A binder for this site on HPr, a phosphocarrier protein from Mycoplasmatota, had to cover exposed isoleucine and methionine side chains while accommodating the serines and backbone groups between them. Burying the nonpolar surface is favourable, but polar groups buried with it need hydrogen-bond partners to replace water.

Target sequence: MKQHRFVISSKEGLHARPAAKLSQLASTYQDRIDIIYEDCQMTLKSIIGVMSLGIPEGAEFYIQVEGRNEDEMISRVQNLLLEEGLIE

Starting binder, a helical minibinder of 83 residues: PSLDDKIFEAFLAILVRTFPEQNGGRGPAYRPGKELVRDLREAVERGEPLKELRKRARRIVFNPEYAAALKEADRRALEILNQ

Computed backbone of the complex, before any changes:
């Protein structure tokens, strides 16, 4: 299991387009991948689940990966978040 | 309407269709899952802003009783985004 901390740097946050891109990436992963914000834990594979967290600018969240190639999967998530301008 | 709004409206429609009103929209007070959908339906009928409806629906998203509805809404969201 690997867990990685991110901080949202965008005002729009995990809105529909980035949530969908995260969900599509997460859905290629055969094992468990979750997003964690405060006391909420949701599969990263759900577009609406990710959108519903309502993570505000400046807030921290975690991606938790449990399975094969955990480091690679965290790197792919990080690169996507950077590409979408969601983190710095 | 934004893509977020369109996706959320589709989710609301799925929830309302999946859990039709029974006994005048009232269930036992201690069944939070059904109570949440009833309260959401009533808020929609009152014409509450979509922003407030989204807050109400948030608790339904984390309730495992609605996992099938969430999965259908995710498929619909992807369809909306691919148009």
């Amino acid at each position: 299991m690997k867990q990685h901390r991110f901080v949202i740097s965008s005002k729009e946050g995990l809105h529909a387009r980035p949530a969908a891109k995260l969900s599509q990436l997460a859905s290629t992963y055969q094992d468990r991948i979750d997003i964690i914000y405060e006391d909420c834990q949701m599969t990263l594979k759900s577009i609406i689940g990710v959108m519903s967290l309502g993570i505000p600018e400046g807030a921290e969240f975690y991606i938790q990966v449990e399975g094969r190639n955990e480091d690679e999967m965290i790197s792919r998530v990080q690169n996507l978040l950077l590409e979408e301008g969601l983190i710095e | 309407p934004s893509l977020d709004d369109k996706i959320f409206e589709a989710f609301l429609a799925i929830l309302v269709r999946t859990f039709p009103e029974q006994n005048g929209g009232r269930g036992p007070a201690y069944r939070p899952g059904k109570e949440l959908v009833r309260d959401l339906r009533e808020a929609v009928e009152r014409g509450e802003p979509l922003k407030e409806l989204r807050k109400r629906a948030r608790r339904i998203v984390f309730n495992p009783e609605y996992a099938a509805a969430l999965k259908e809404a995710d498929r619909r969201a992807l369809e909306i985004l691919n148009q």

All structures and outcomes were computed rather than measured, from predicted complexes assessed at their interface. Each variant was built on, and compared with, the working design, the best obtained up to that point.

## Variant 1: position 12

With methionine in place of Leu12, the binder was predicted to be equivalent to the starting design, which was retained. Neither side chain, in helix 1, touched the target consistently, so the exchange of similar nonpolar residues apparently mattered little.

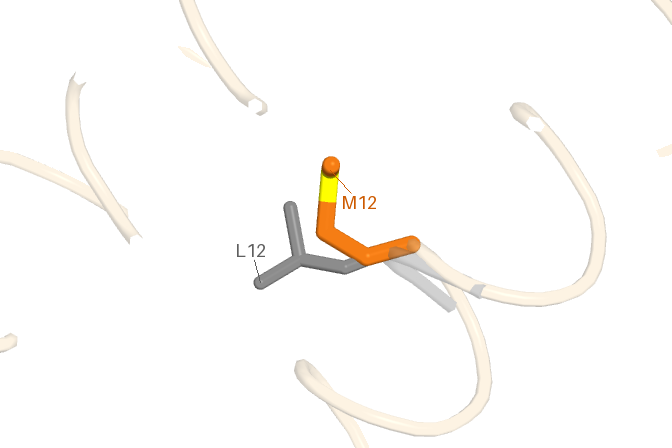
Methionine (orange) in place of Leu12 (gray), with no target residues, blue in the close-ups, near enough to be drawn. The close-ups each come from a single predicted structure, whose polar contacts are dashed; some don't hold up in repeat predictions, and the text doesn't count them.

## Variant 2: position 58

Isoleucine in place of Arg58 left predicted binding essentially as it was and was not adopted. From helix 3, the arginine had rested against the target's Ser52 and Leu53 and hydrogen-bonded to the Ser52 backbone. Isoleucine kept the packing without the bond, suggesting that the bond was dispensable here.

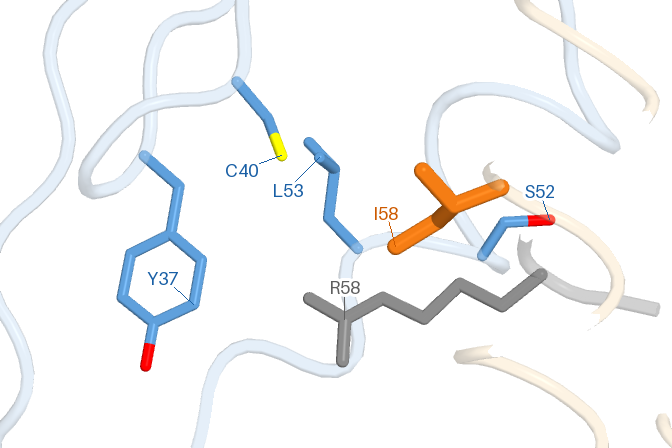
Isoleucine in place of Arg58, near target Tyr37, Cys40, Ser52 and Leu53.

## Variant 3: positions 58 and 81

With serine in place of Arg58 and asparagine in place of Leu81, modelled affinity hardly moved, and the working design stood. Ser58 only grazed the target's Ser52. In helix 4, Asn81 met the target's Ala20, giving up leucine's contacts with Ala16 and Arg17. Both positions appeared tolerant of small, neutral polar residues.

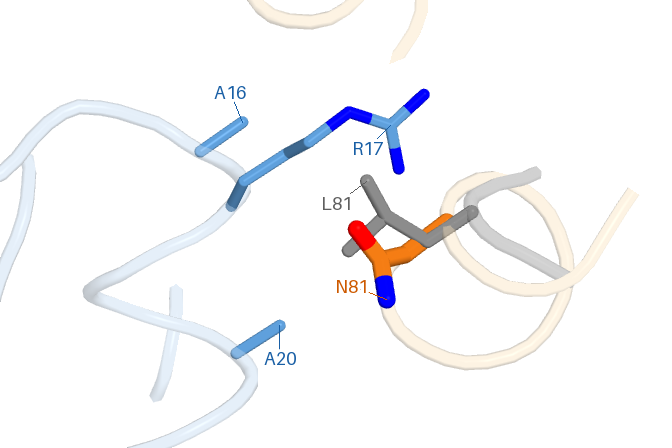
Asparagine in place of Leu81, near target Ala16, Arg17 and Ala20.

## Variant 4: positions 58, 61, 62 and 78

With aspartate in place of Arg58, phenylalanine in place of Val61, isoleucine in place of Phe62 and asparagine in place of Leu78, the predicted grip loosened greatly, and the variant was discarded. Phe61 reached beyond the target's Met42 to Ile48, Gly49 and Ser52, but the other positions withdrew. Asp58 scarcely met Ser52, Ile62 lost the target's Cys40 and Met42, and Asn78 kept only a trace of leucine's contact with Gln24 and Ile47. No single replacement could be blamed.

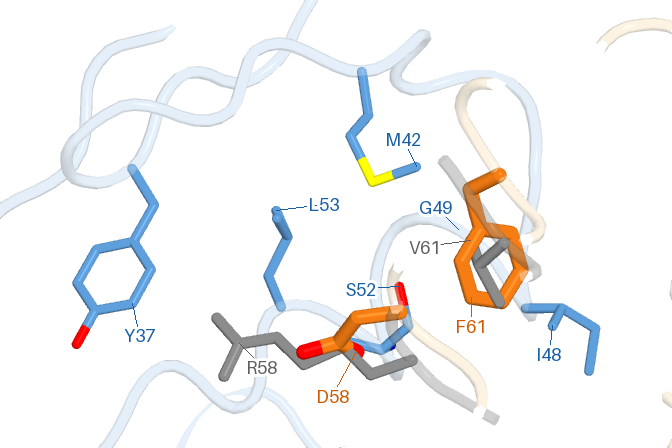
Phenylalanine in place of Val61 and aspartate in place of Arg58, near target Met42, Ile48, Ser52 and Leu53.

## Variant 5: position 70

Tyrosine in place of Leu70 came out behind the working design in the prediction and was dropped. Both side chains, in helix 4, lay against the target's Ile48, and the binder's Arg58 even gained a salt bridge to target Glu38. The contacts did not explain the decline, although a rigid, hydroxyl-bearing ring may fit Ile48 less well than leucine.

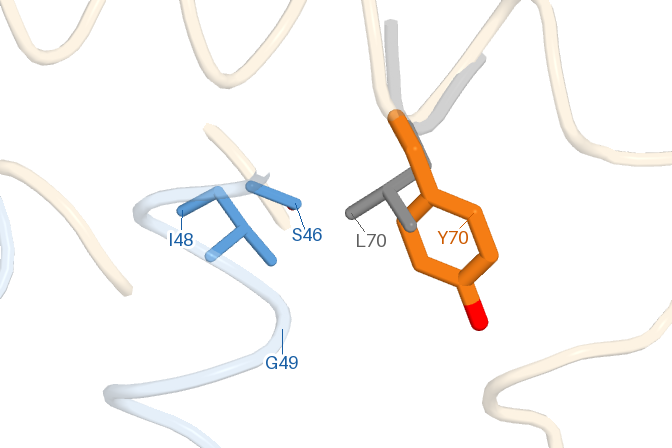
Tyrosine in place of Leu70, near target Ser46, Ile48 and Gly49.

## Variant 6: positions 61 and 62

With serine in place of Val61 and lysine in place of Phe62, the binder was predicted to be superior, and it became the working design. Ser61 still touched the target's Met42, and Lys62 took over the ring's contacts with Cys40 and Met42, as lysine's long hydrocarbon stem allows. Helix 1 also shifted its contacts: Phe11 gained target Ile47 and Met51, while Leu3 left Arg17. The benefit could not be assigned to either replacement alone.

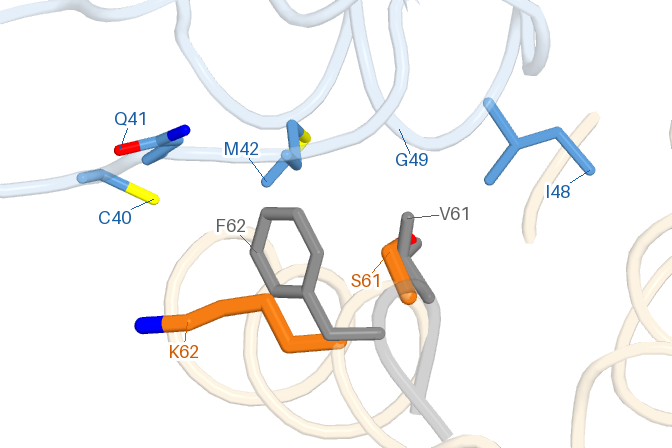
Lysine in place of Phe62 and serine in place of Val61, near target Cys40, Met42 and Ile48, with the old binder laid onto the new pose.

## Variant 7: positions 4, 62, 73 and 81

Serine in place of Asp4, arginine in place of Lys62, glycine in place of Ala73 and proline in place of Leu81 sharply reduced predicted binding and were rejected. The complex could not be modelled reliably, so the new contacts were unknown. Asp4 had touched the target's His15 and hydrogen-bonded to the Ala16 backbone. Losing that bond, or destabilizing helix 4 with glycine and proline, may have contributed.

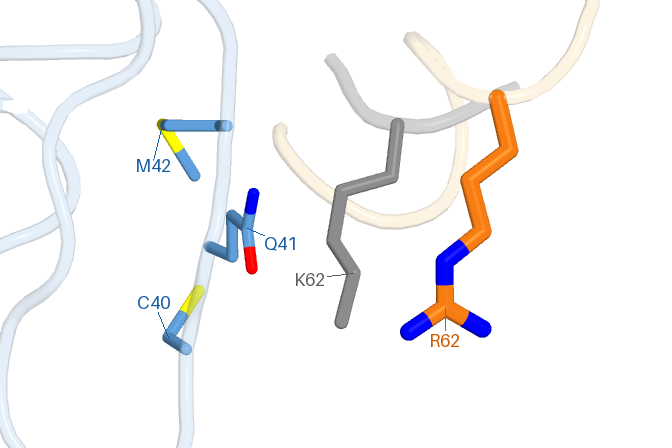
Arginine in place of Lys62, near target Cys40, Gln41 and Met42, with the variant laid onto the earlier design's pose.

## Variant 8: position 77

With isoleucine in place of Ala77, computed affinity moved upward, and the replacement was carried forward. Alanine, in helix 4, had only brushed the target's Ile47, whereas isoleucine pressed against both Ile47 and Ile48, plausibly burying more nonpolar surface. The binder's Lys62 also gained a hydrogen bond to the target's Gln41 backbone, although Arg58 lost contact with target Leu53.

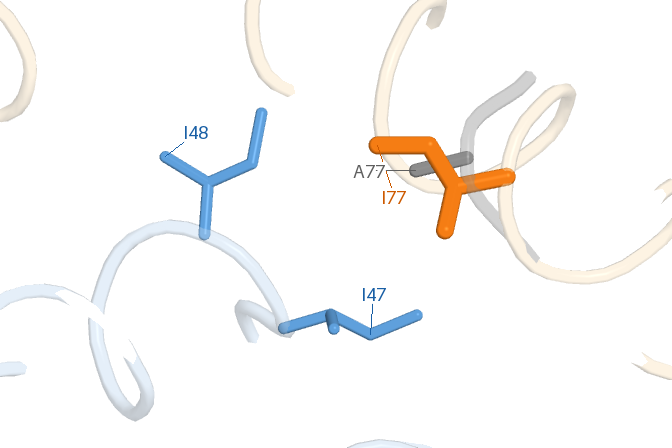
Isoleucine in place of Ala77, beside target Ile47 and Ile48.

## Variant 9: positions 12, 61, 77 and 80

With methionine in place of Leu12, valine in place of Ser61, alanine in place of Ile77 and alanine in place of Ile80, the modelled grip tightened, and this became the working design. Val61 restored packing with the target's Met42, which serine had by then almost lost, and Arg58 regained target Leu53. Met12 only skimmed the target's Ile48, and position 80 had no stable contact before or after. Ala77 surrendered the isoleucine's packing, so bulk there was evidently not essential. Which replacement drove the gain remained unresolved.

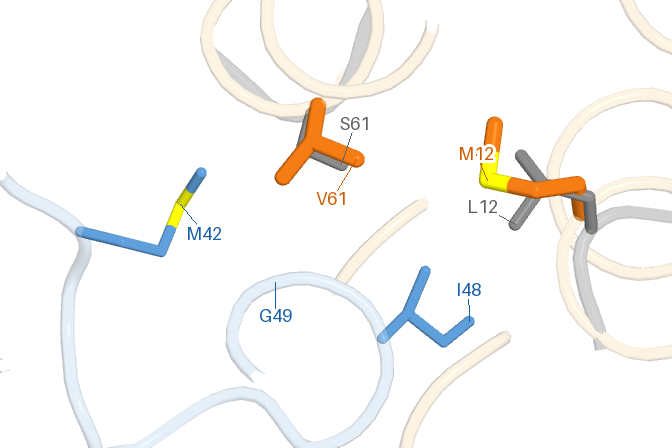
Valine in place of Ser61 and methionine in place of Leu12, shown with target Met42, Ile48 and Gly49.

## Variant 10: positions 78 and 81

The variant with glutamine in place of Leu78 and phenylalanine in place of Leu81 was predicted to fall far behind the working design and was set aside. Leu78 had lain against the target's Ala20, Gln24 and Ile47; glutamine formed hydrogen bonds to Ser23, Gln24 and the Ala20 backbone. Phe81 spread from target Ala16 to Arg17 and Ala20. The new bonds may not have repaid the cost of stripping water from an amide, but the ring could also have been responsible.

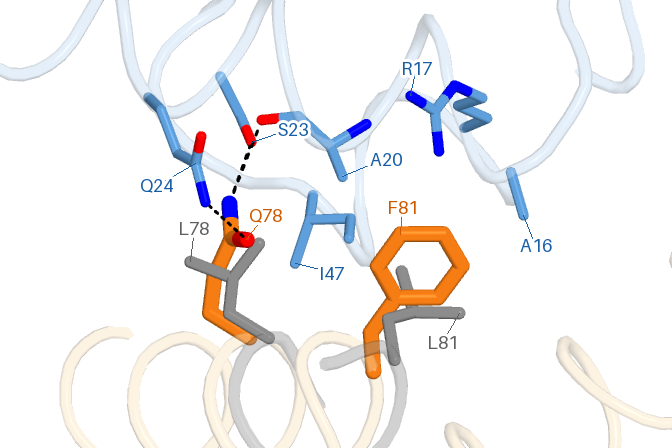
Glutamine in place of Leu78 and phenylalanine in place of Leu81, near target Ala16, Ala20, Gln24 and Ile47.

## Variant 11: position 8

With glutamine in place of Phe8, the binder was expected to be far inferior, so phenylalanine stayed. The ring, in helix 1, had covered the target's Met51 and Ser52, whereas glutamine made no lasting contact. The binder's Asp4 and Arg54 also lost their hydrogen bonds to the target backbone, suggesting that the ring helped seat this whole region.

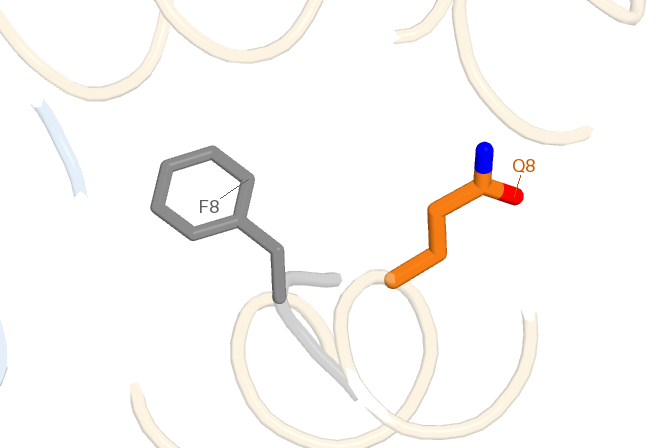
Glutamine in place of Phe8, with the old binder laid onto the new pose and no target residue near enough to be drawn.

## Variant 12: position 61

Leucine in place of Val61 reduced predicted binding and was not kept. It retained the target's Met42 and reached Ile48, but the binder's Arg58, a helical turn away, lost target Met42 and Leu53. The longer side chain may have held helix 3 away from the surface.

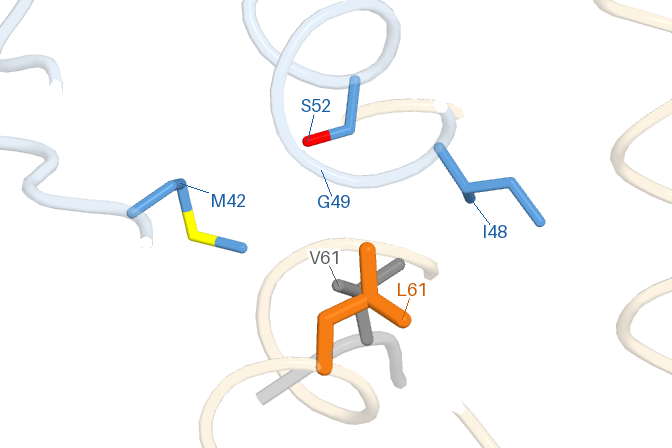
Leucine in place of Val61, near target Met42, Ile48, Gly49 and Ser52.

## Variant 13: positions 11 and 61

With tyrosine in place of Phe11 and tyrosine in place of Val61, modelled affinity moved steeply downward, and neither was adopted. Tyr11 added the target's Ile47 to Ile48 and Met51, while Tyr61 extended from Met42 to Ile48 and Gly49. Crowding at position 61 would agree with the leucine and phenylalanine variants, but burial of either hydroxyl could also have been costly.

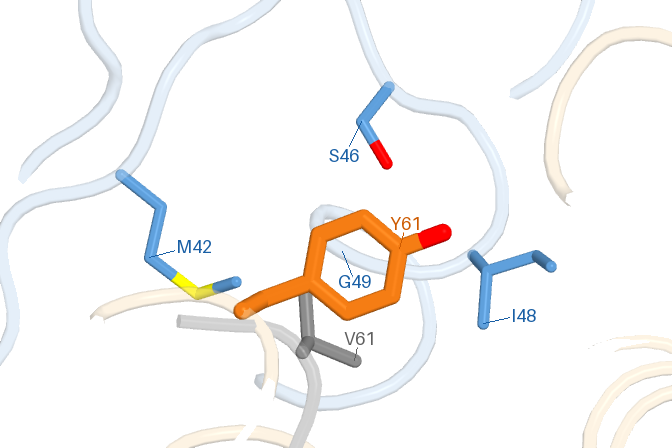
Tyrosine in place of Val61, near target Met42, Ser46, Ile48 and Gly49.

## Variant 14: positions 78 and 81

With isoleucine in place of Leu78 and methionine in place of Leu81, the predicted grip neither tightened nor loosened appreciably, and both leucines remained. Ile78 preserved the contacts with the target's Ala20, Gln24 and Ile47, consistent with a preference for aliphatic residues there. Met81 added target Arg17 and Ala20, including a backbone hydrogen bond to Arg17, without evident benefit.

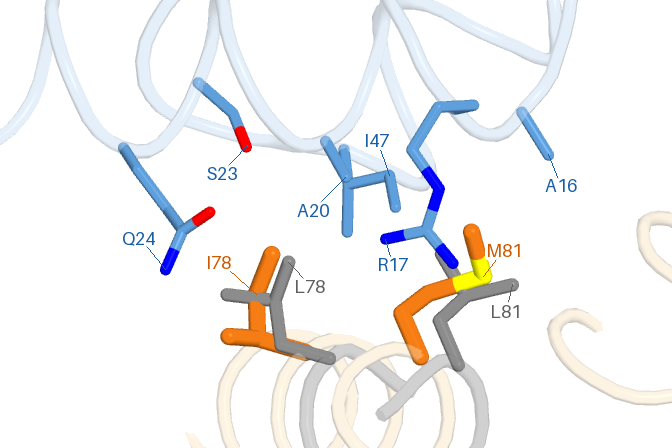
Isoleucine in place of Leu78 and methionine in place of Leu81, near target Arg17, Ala20, Gln24 and Ile47.

## Variant 15: positions 4, 7, 54 and 78

Glutamate in place of Asp4, valine in place of Ile7, isoleucine in place of Arg54 and asparagine in place of Leu78 came out far behind the working design in the computation and were discarded. Glu4 kept the hydrogen bond to the target's Ala16, but the shorter Val7 lost contact with that residue. Ile54, in helix 3, could not reproduce arginine's bond to the target's Met51 backbone, and Asn78 made only glancing contacts. These losses could not be weighed separately.

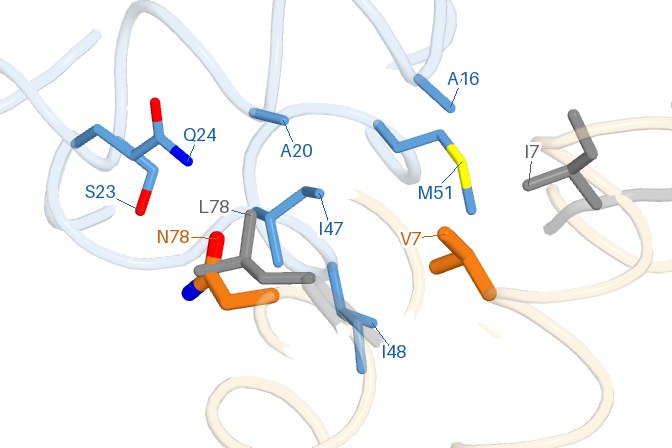
Asparagine in place of Leu78 and valine in place of Ile7, near target Ala16, Gln24, Ile47 and Met51.

## Variant 16: position 54

With glutamate in place of Arg54, the binder was predicted to be far inferior, and arginine was retained. No dependable pose emerged. Arginine had lain against the target's Ser52 and Gly54 and hydrogen-bonded to the Met51 backbone at the end of a target helix. Carbonyls exposed at such an end suit a positive donor and would probably repel a carboxylate.

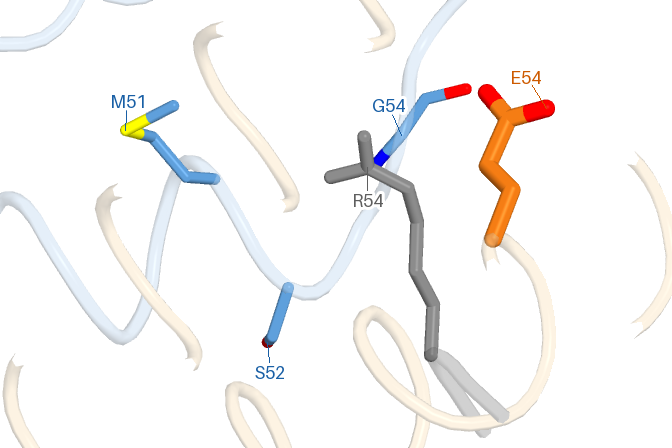
Glutamate in place of Arg54, near target Met51, Ser52 and Gly54, with the variant laid onto the earlier design's pose.

## The resulting design and the target's preferences

Variant 9 was the best overall, with a confidently modelled interface and predicted binding far better than at the start. Its net replacements were methionine in place of Leu12, lysine in place of Phe62 and alanine in place of Ile80.

Final sequence: PSLDDKIFEAFMAILVRTFPEQNGGRGPAYRPGKELVRDLREAVERGEPLKELRKRARRIVKNPEYAAALKEADRRALEALNQ

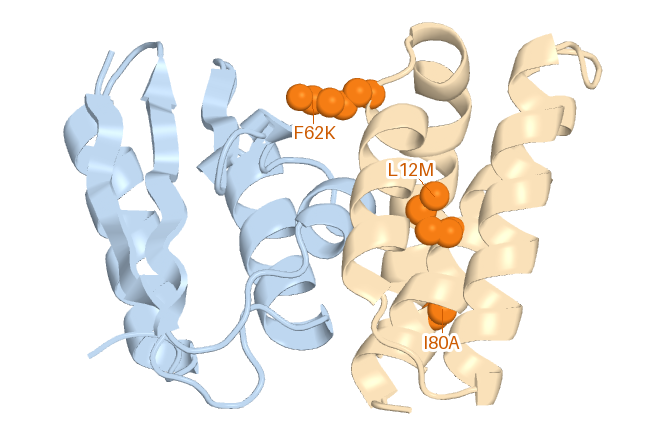
The final complex, with the target pale blue, the binder pale orange and side chains differing from the start as orange spheres.

The predictions favoured nonpolar cover for the target's Ile47, Ile48 and Met51, supplied by the binder's Ile7, Phe8, Phe11, Leu15, Leu70 and a leucine or isoleucine at position 78. Against target Met42, they favoured a compact residue at position 61, with Lys62 alongside. Polar binder residues mainly engaged the target backbone: Asp4 at Ala16, Arg54 at Met51, Lys62 at Gln41, and Asp74, never varied, at Ile47 and Ile48 as well as the Ser46 side chain. Positions 58 and 81 tolerated some variation.

Single replacements argued against glutamine at position 8, glutamate at 54, leucine at 61 and tyrosine at 70. Aromatic rings at 61, amides at 78 and helix-breaking residues in helix 4 were also disfavoured, though only in combination with other replacements. Extra contacts alone did not reliably improve predicted binding.